An arginine on a loop of adenylate kinase offers a binder several things at once: a positive charge, hydrogen bond donors and a long side chain to lean against. Around it, this nucleotide-handling enzyme presents hydrophobic patches and other charged residues.

Target sequence: MRIILLGAPGTGKGTQGKFITEKYNIPKISTGDILRESIYAQDTFGKMIQKTVEKGKLVSDKIVCDLIKIRIQKKDCINGFILDGFPRTIEQAHYLSNNKIKIDYVLEFIVPYKLILERISGRRIHLQSGRIYHIKFHPPKIENQDDLTGESLITREDDKKESVEKRLKEYEKLTHSVVNYYKNQKKIGNIKFFKINGINSSSIIKNQIEGILKKHF

Starting minibinder, 88 residues: MSSINGFFFTKEEVLELLRDAIQRVKNGKRPSAALRLIRVLFKMFKGLLSEGNARELEIHIEYFLSQPQSEENAKRLREILREVKAAQ

In silico complex, binder last:
Amino acid sequence: MRIILLGAPGTGKGTQGKFITEKYNIPKISTGDILRESIYAQDTFGKMIQKTVEKGKLVSDKIVCDLIKIRIQKKDCINGFILDGFPRTIEQAHYLSNNKIKIDYVLEFIVPYKLILERISGRRIHLQSGRIYHIKFHPPKIENQDDLTGESLITREDDKKESVEKRLKEYEKLTHSVVNYYKNQKKIGNIKFFKINGINSSSIIKNQIEGILKKHF
Amino acid sequence: MSSINGFFFTKEEVLELLRDAIQRVKNGKRPSAALRLIRVLFKMFKGLLSEGNARELEIHIEYFLSQPQSEENAKRLREILREVKAAQ
């Protein structure tokens, strides 16, 4: 089964992506994961990217799409894969179609704007450990203190309300055409498209996804 | 060009990758490879990082320099720190 996850930050997409990878033994693939793995391995792509970035130049979307094709041909993709963070644009969605990368499911995670803002802007981080708290949903035992060390918590610059609002507006602009593209693909029978209500508890969403994906077999 | 910053990454994705790589250095998991990735990501978007994001990265690098590590890693950390400071 070959799956695309669509959703803004704070929609629960990451949690459900992990659930699907573990249950169905398929990898989650992102362009960031490919970059990291290539830099770590110092393979041909990693070396090319490093040289390109050192020269201040851009890497084409075609090269990235070709690497996605190579990545999905690996042994761990025999049962399918999850694409997370790709495609983000209509041009990137067309790369998948034009390169004959078949997709079975598109899962769109939807959460009201105000709730996403609350989920992200309320985060507090213990910088050294990476432990994450939320002032409302997962508060520390003592305000602004890490539970294990007693050290102060911080708010990341990008978790601040203004930063989150800007990123959500940019995400909505980019994603609108991608969502419409896959709705049309559903209409002509090429894929299955489902909206996931990200307000629901993690367990309710998990059961919904299991019900959707069971029909694949 | 809709979501491409330098190539097909958004600022959000670069920040997530940076934070993950920083955590891998902190955990001692392949620190040399993680430092190489940090430098690539920083060069990719150094002109687009806010002062707050650059400051966060400086704090992490300075913390790592205060910890025991190989001379090779210390040299790479100092190079990255100089580049982060020069971009401000």
């Amino acid at each position: 089964m070959r799956i695309i996850l669509l959703g803004a930050p704070g929609t629960g997409k990451g949690t459900q992506g992990k659930f699907i990878t573990e249950k169905y033994n398929i990898p989650k693939i992102s362009t960031g994961d490919i970059l990291r793995e290539s830099i770590y391995a110092q393979d041909t792509f990693g070396k090319m990217i490093q040289k390109t970035v050192e020269k201040g130049k851009l890497v084409s979307d075609k090269i990235v799409c070709d690497l996605i094709k190579i990545r999905i041909q690996k042994k761990d993709c025999i049962n399918g894969f999850i694409l997370d963070g790709f495609p983000r644009t209509i041009e990137q969605a067309h790369y998948l179609s034009n390169n004959k990368i078949k997709i079975d499911y598109v899962l769109e995670f939807i959460v009201p704007y105000k709730l996403i803002l609350e989920r992200i802007s309320g985060r507090r981080i213990h910088l050294q450990s990476g432990r994450i708290y939320h002032i409302k949903f997962h508060p520390p035992k003592i305000e602004n203190q890490d539970d294990l060390t007693g050290e102060s918590l911080i708010t990341r610059e990008d978790d601040k309300k203004e930063s989150v609002e800007k990123r959500l507006k940019e995400y909505e602009k980019l994603t609108h055409s991608v969502v419409n593209y896959y709705k049309n693909q559903k209409k002509i029978g090429n894929i299955k498209f489902f909206k996931i209500n990200g307000i629901n508890s993690s367990s309710i969403i998990k059961n919904q996804i299991e019900g959707i994906l069971k029909k694949h077999f | 060009m809709s979501s491409i910053n330098g190539f097909f990454f958004t600022k959000e994705e670069v920040l997530e990758l940076l934070r993950d790589a920083i955590q891998r250095v902190k955990n001692g998991k392949r620190p040399s490879a993680a430092l190489r990735l940090i430098r690539v990501l920083f060069k990719m978007f150094k002109g687009l990082l806010s002062e707050g994001n650059a400051r966060e990265l400086e704090i992490h690098i300075e913390y790592f320099l205060s910890q025991p590590q190989s001379e090779e890693n210390a040299k790479r950390l100092r190079e990255i720190l100089r580049e982060v400071k020069a971009a401000q």

That arginine is the target's Arg88. The starting binder meets it with a loop carrying Phe7, Phe8, Phe9 and Thr10, while the binder's second helix lies along the target's Ile39 and Tyr40. All structures and binding effects here are predicted, not measured. Each mutant is compared with the baseline, meaning the best design so far.

## Mutant 1: V40K

So here's the deal with V40K: it is predicted to bind far worse. The binder's Val40 rests against the target's Ile39 and Gln50, and with lysine there, the binder cannot be placed reliably. Putting a charge against a hydrophobic side chain is the likely cost. Valine stays.

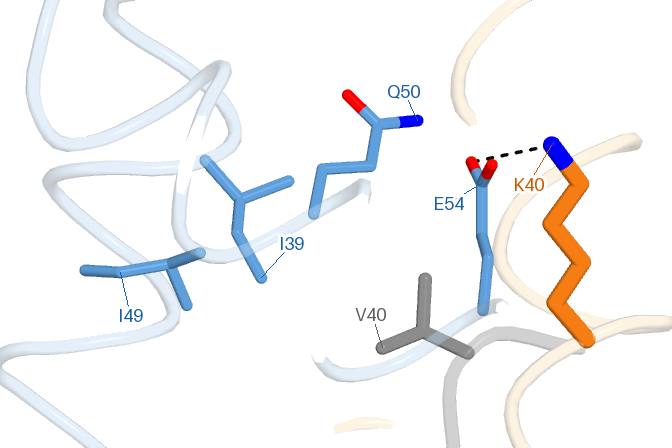
V40K near target Ile39, Ile49, Gln50 and Glu54, with the old side chain gray, the new one orange and target residues blue. Dashes in these pictures mark polar contacts in a single prediction; only those that persist from model to model count as bonds in the text.

## Mutant 2: L37I

Carrying L37I, the binder has weaker predicted binding than the baseline. Either side chain touches the target's Arg36, Ile39 and Tyr40, so the contacts don't explain the drop. Isoleucine branches closer to the backbone and may suit this helix less well. The swap is dropped.

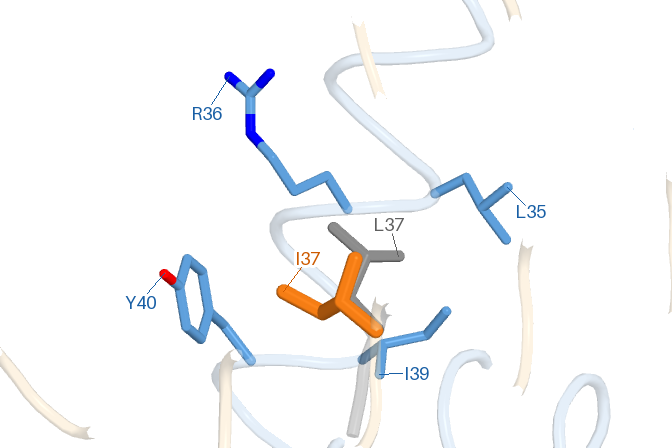
L37I beside target Leu35, Arg36, Ile39 and Tyr40.

## Mutant 3: T10W and R24K

If T10W and R24K are introduced, binding is expected to improve. The binder's Thr10 leans on target Arg88, whereas Trp10 reaches target Pro9, Arg167 and Tyr171, all good partners for a broad ring. The binder's Lys24 only grazes target Tyr40, but avoids the old arginine's close approach to the like-charged target Arg36.

The pose shifts, giving binder Phe7 a backbone hydrogen bond to target Thr31 and pulling binder Phe9 off target Thr31 and Gly32. Better packing or less repulsion could account for the gain, and both swaps join the baseline.

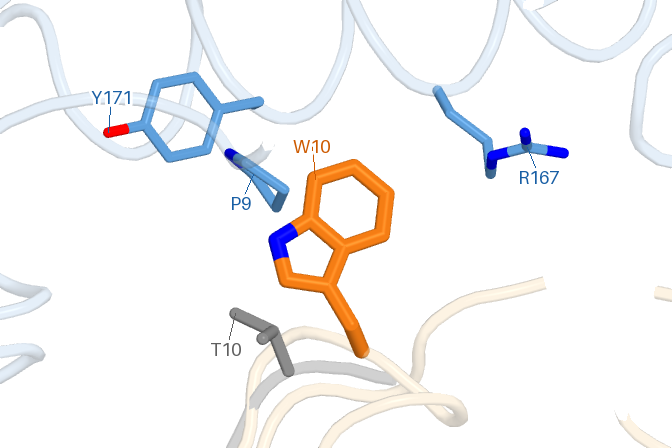
T10W with target Pro9, Arg167 and Tyr171, the old binder laid onto the new pose.

## Mutant 4: F7W

For F7W, the computed binding call is about unchanged. The binder's Phe7 sits among target Thr31, Leu35, Ile49, Val59, Val64 and Leu67. Tryptophan keeps most of these, trades Ile49 for Ile63 and loses the backbone hydrogen bonds to target Thr31 and Arg88. This hydrophobic pocket seems to accept a larger ring without rewarding it, so Phe7 stays.

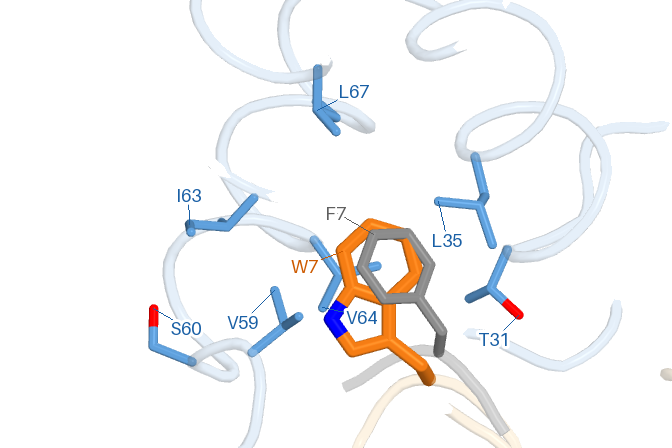
F7W among target Thr31, Leu35, Val59, Ile63, Val64 and Leu67.

## Mutant 5: N5S, V40M and E83D

The mutant with N5S, V40M and E83D is predicted to bind far worse. The binder's Met40 adds target Ile49 and Val53 to valine's contacts, while binder positions 5 and 83 remain peripheral. Yet the pose shifts, and binder Phe7 loses target Leu67 and its hydrogen bond to Thr31. This mutant alone cannot assign blame, and none of its swaps is kept.

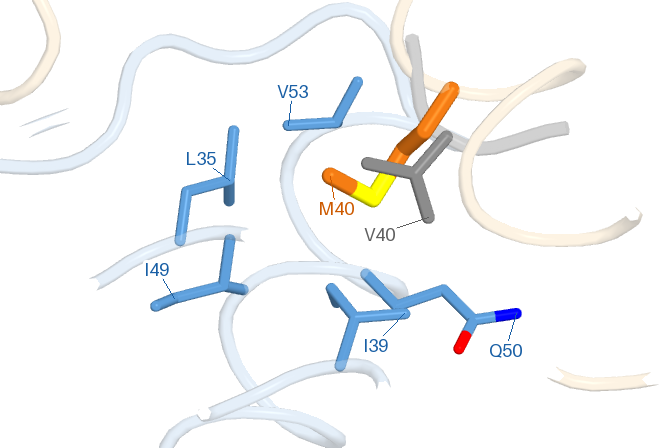
V40M with target Leu35, Ile39, Ile49, Gln50 and Val53.

## Mutant 6: F7Y and M44K

Carrying F7Y and M44K, the binder is severely impaired in modelled binding, and no dependable complex emerges. Tyrosine would bring a hydroxyl into the greasy pocket of binder Phe7, and lysine a charge to where binder Met44 meets target Leu35 and Val53. Burying either could be costly. Both are discarded.

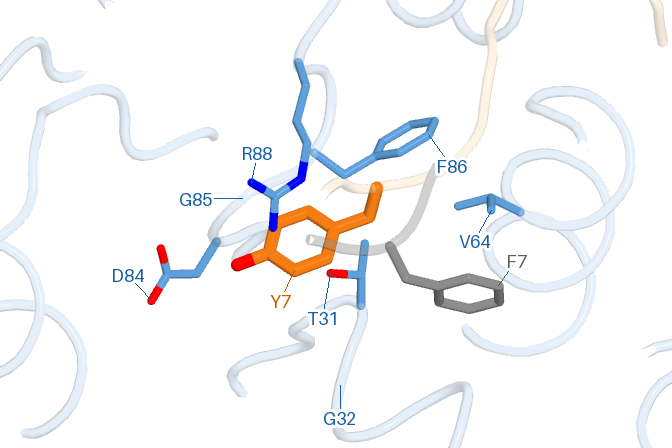
F7Y laid onto the earlier pose, near target Thr31, Val64, Asp84 and Arg88.

## Mutant 7: F9W, A34F and L41Y

If F9W, A34F and L41Y go in, binding is predicted to weaken. At binder position 9, tryptophan keeps target Arg88 and Leu174 but exchanges Tyr171 for Thr175. The binder's Phe34 and Tyr41 firm up glancing contacts with target Tyr40 and Leu35, respectively, while binder Leu37 loses Tyr40. The added bulk may displace useful packing, and the baseline stands.

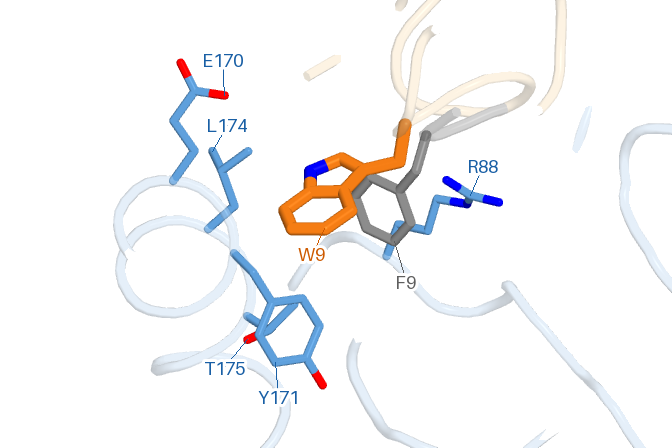
F9W with target Arg88, Tyr171, Leu174 and Thr175.

## Mutant 8: G6S, F8I and Q88R

For G6S, F8I and Q88R, the computed call is weaker binding. The binder's Phe8 lies against target Gly32 and Leu35, but Ile8 merely brushes target Arg88, and binder Ser6 loses glycine's light contacts. The binder's new Arg88 hydrogen bonds to the backbone of target Pro9. In the shifted pose, binder Phe7 leaves target Val59 and Val64, suggesting a poorly seated loop. Nothing carries forward.

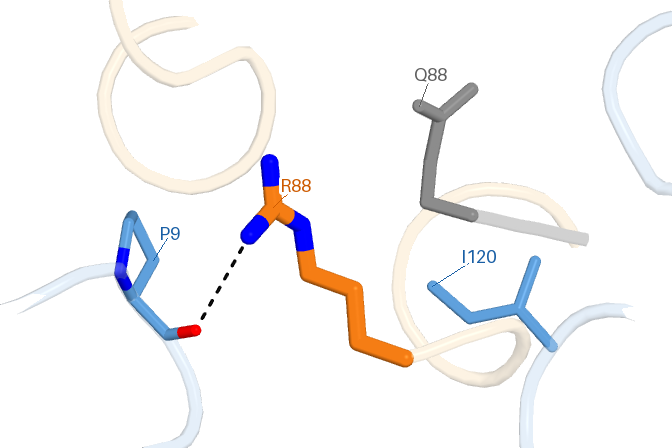
Q88R near target Pro9 and Ile120, the old binder laid onto the new pose.

## Mutant 9: W10V and R36W

Here's the deal with W10V plus R36W: predicted binding is far worse, with no trustworthy placement. Valine probably cannot span target Pro9, Arg167 and Tyr171 as binder Trp10 does. The other swap removes binder Arg36, which touches target Gln42 and hydrogen bonds to the backbone of Tyr40. Either loss could matter, and neither swap stays.

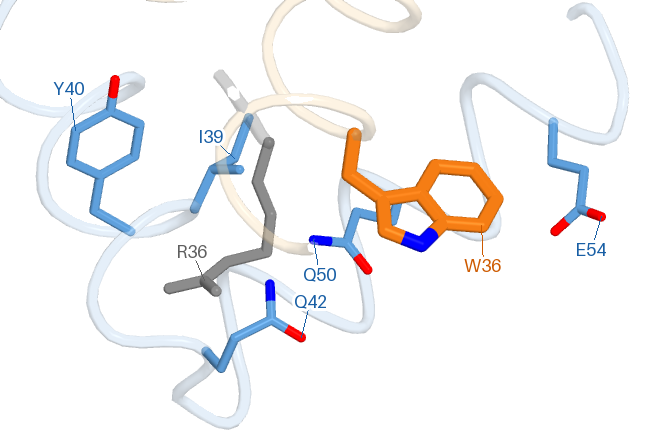
R36W beside target Ile39, Tyr40, Gln42, Gln50 and Glu54.

## Mutant 10: F8R, K43G and K85H

Carrying F8R, K43G and K85H, the binder falls below the baseline in predicted binding. Its Arg8 trades packing against target Gly32 and Leu35 for a salt bridge to Glu170, its His85 hydrogen bonds to target Asp158, and its position 43 stays marginal. The pose moves, taking binder Phe7 off target Thr31 and Leu35. The new polar links apparently don't repay the lost packing, so the set is dropped.

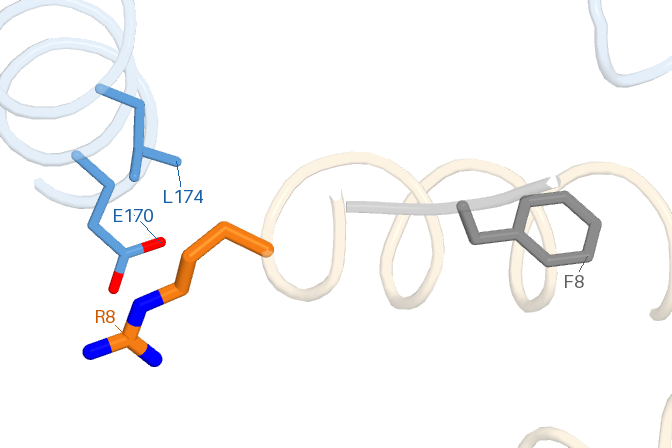
F8R with target Glu170 and Leu174, the old binder laid onto the new pose.

## Mutant 11: E83D

If E83D is introduced alone, binding is expected to weaken sharply. The binder's Glu83 only skims target Leu127, and aspartate makes no lasting contact. Still, the pose shifts and the binder's loop loses the same contacts as in mutant 5, so this swap could suffice to explain that result. The local contacts don't reveal why. Glutamate stays.

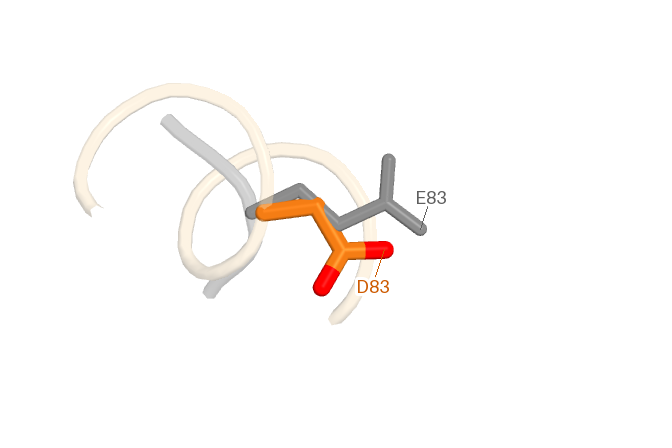
E83D, the old binder laid onto the new pose, with no target residue close enough to draw.

## Mutant 12: F9L

For F9L, the computed binding call is improved. The binder's Phe9 faces target Arg88, Tyr171 and Leu174, whereas Leu9 settles against target Thr31 and Gly32. The binder's Phe8 moves the opposite way, from target Gly32 and Leu35 to Arg88 and Leu174, and binder Gly6 gains a backbone-to-backbone hydrogen bond with target Val59. With tryptophan next door, the smaller leucine may let the loop arrange itself better. F9L joins the baseline.

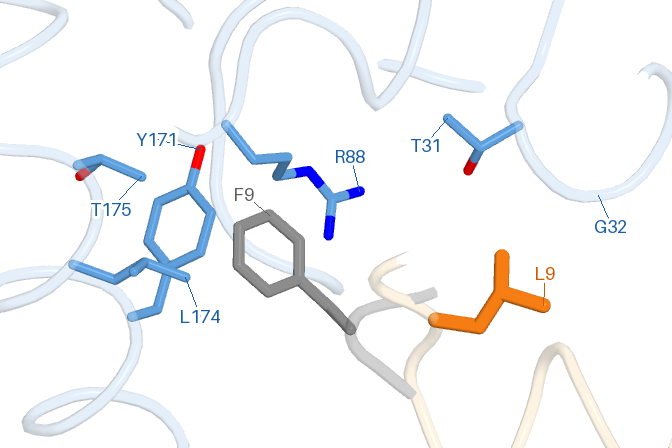
F9L with target Thr31, Gly32, Arg88, Tyr171 and Leu174.

## Mutant 13: F8G

The F8G mutant is predicted to bind worse. The binder's Gly8 keeps the backbone hydrogen bond to target Arg88, but the ring's packing against target Arg88 and Leu174 disappears and the pose shifts. The side chain appears to matter, though glycine may also loosen the loop. Phenylalanine is retained.

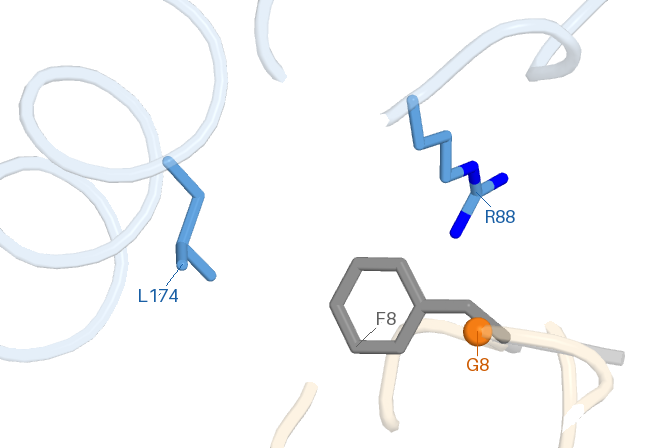
F8G beside target Arg88 and Leu174.

## Mutant 14: F8L and L9D

Carrying F8L and L9D, the binder is greatly impaired in predicted binding and finds no convincing position. It loses the ring facing target Arg88 and Leu174, and gains a carboxylate where its Leu9 covers target Thr31 and Gly32. Stripping water from that charge is a plausible cost, but the effects can't be separated. Both swaps are dropped.

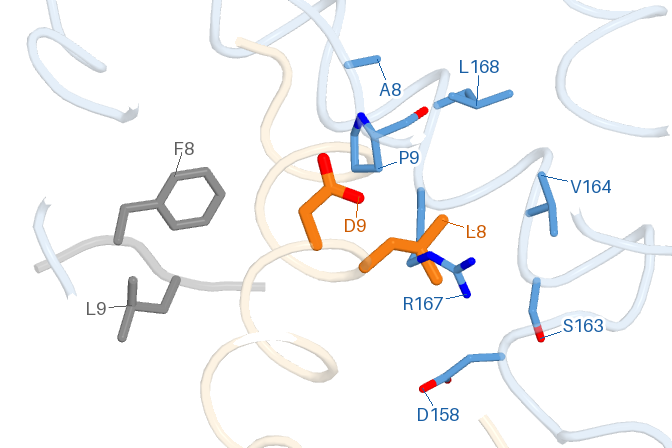
F8L and L9D laid onto the earlier pose, near target Pro9, Asp158, Val164 and Arg167.

## Mutant 15: N5S, A33T and A87S

If N5S, A33T and A87S go in, modelled binding weakens. The binder's Asn5 touches target Leu58 and hydrogen bonds to the backbone of Val59, whereas the shorter serine makes only faint contacts. The binder's Thr33 meets target Tyr40 as alanine does, and its position 87 remains peripheral. The lost hydrogen bond is one possible cause. The baseline holds.

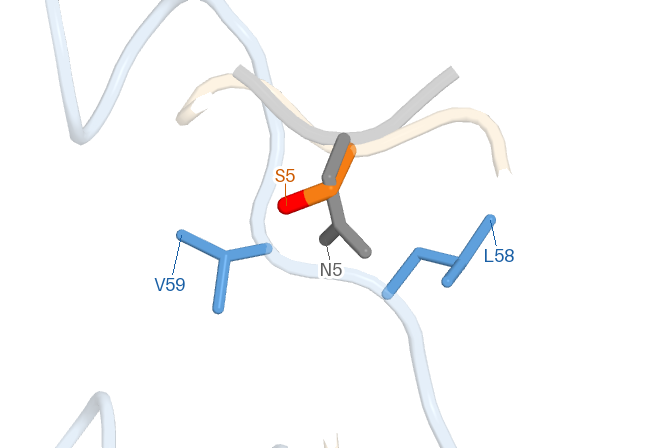
N5S beside target Leu58 and Val59.

## Mutant 16: A34M and K43N

For A34M with K43N, the computed call is much weaker binding. The binder's Met34 presses more firmly on target Tyr40, but binder Arg30 loses its hydrogen bond to that residue's backbone. The binder's Asn43 touches target Val53 and gives up lysine's salt bridge with target Glu54. Either polar loss might contribute, and neither swap is kept.

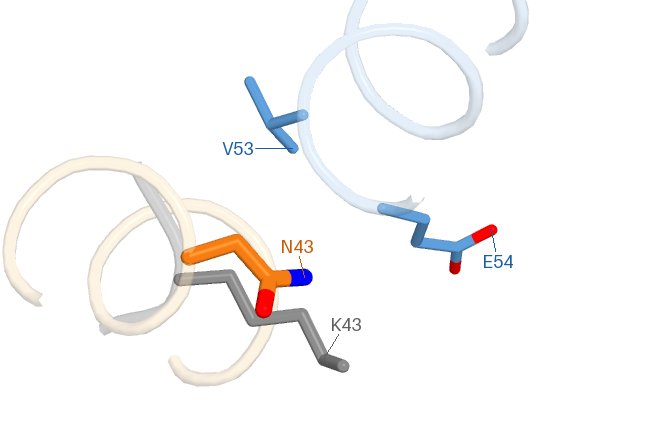
K43N with target Val53 and Glu54.

## Mutant 17: R39I, A87H and Q88R

Here's the deal with R39I, A87H and Q88R: together they are predicted to bind better. The old residues lie by target Glu54, Arg156 and Glu157, yet none of the new ones holds a steady contact. Instead the pose shifts, bringing binder Trp10 to target Thr175 and binder Lys11 against target Arg167 despite their like charges. The salt bridge from binder Lys43 to target Glu54 also goes, so it seems dispensable. The gain looks indirect and can't be credited to one swap. All three join the baseline.

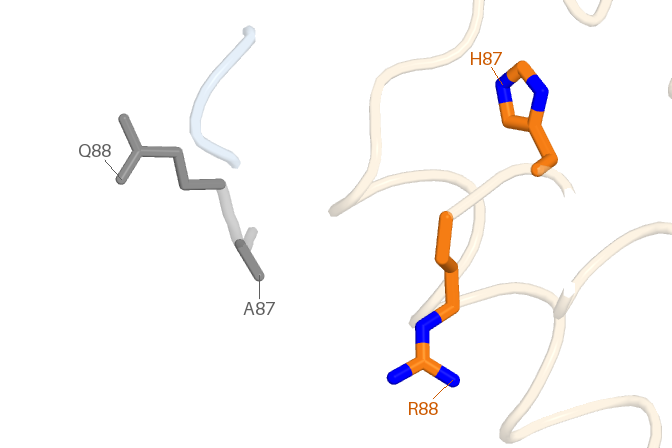
Q88R and A87H, the old binder laid onto the new pose, with no target residue close enough to draw.

## Mutant 18: N5S

Carrying N5S alone, the binder has far weaker predicted binding. In this baseline its Asn5 only brushes target Leu58 and Val59, and serine keeps just the latter. Farther along the loop, binder Trp10 loses target Thr175. Such small changes hardly explain the drop, though asparagine may help shape the loop. The swap is discarded.

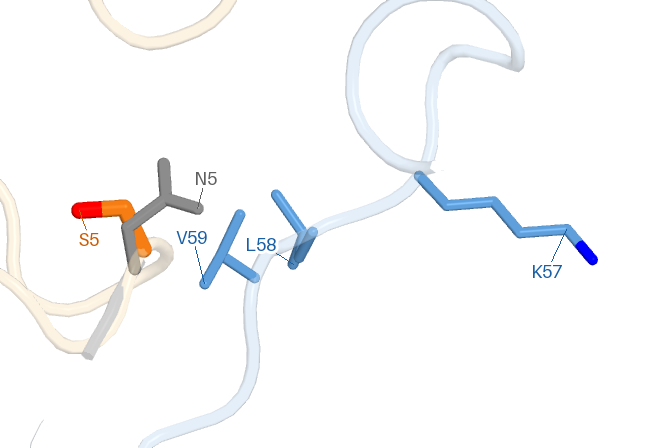
N5S near target Lys57, Leu58 and Val59.

## What this target wants

The best design is mutant 17, which carries F9L, T10W, R24K, R39I, A87H and Q88R and is predicted to bind far better than the start.

Final sequence: MSSINGFFLWKEEVLELLRDAIQKVKNGKRPSAALRLIIVLFKMFKGLLSEGNARELEIHIEYFLSQPQSEENAKRLREILREVKAHR

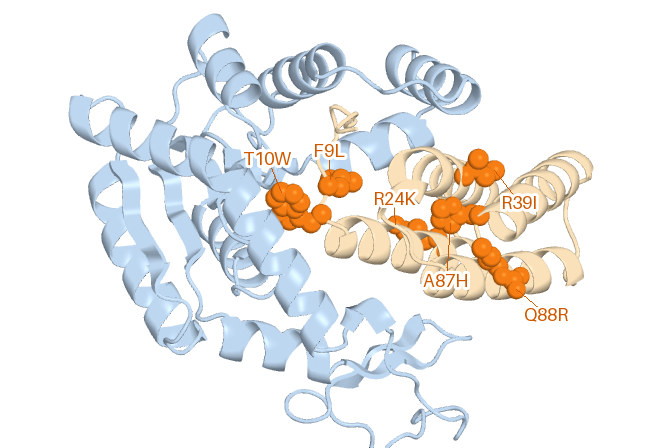
The final complex, with the target pale blue, the binder pale orange and side chains that differ from the start as orange spheres.

The predictions favor a hydrophobic binder loop spread around target Arg88. Binder position 7 suits phenylalanine or tryptophan in the pocket lined by target Leu35, Val59 and Val64. Position 8 does best with phenylalanine against target Arg88, position 9 with leucine over target Thr31 and Gly32, and position 10 with tryptophan reaching target Pro9 and Tyr171.

On the binder's second helix, they favor Leu37, Val40 and Met44, a nonpolar strip facing target Leu35, Ile39, Tyr40 and Val53. The final model also pairs binder Glu12, Glu13 and Asp20 with target Arg167, Arg88 and Arg36, respectively, although no mutant tests those salt bridges.

The predictions disfavor mutants that put charge on these hydrophobic surfaces, shrink the rings at binder positions 8 and 10, or add bulk at position 34, though much of that evidence comes from combined swaps. They also favor keeping the binder's Asn5 and Glu83, where even a conservative swap is costly despite little contact with the target.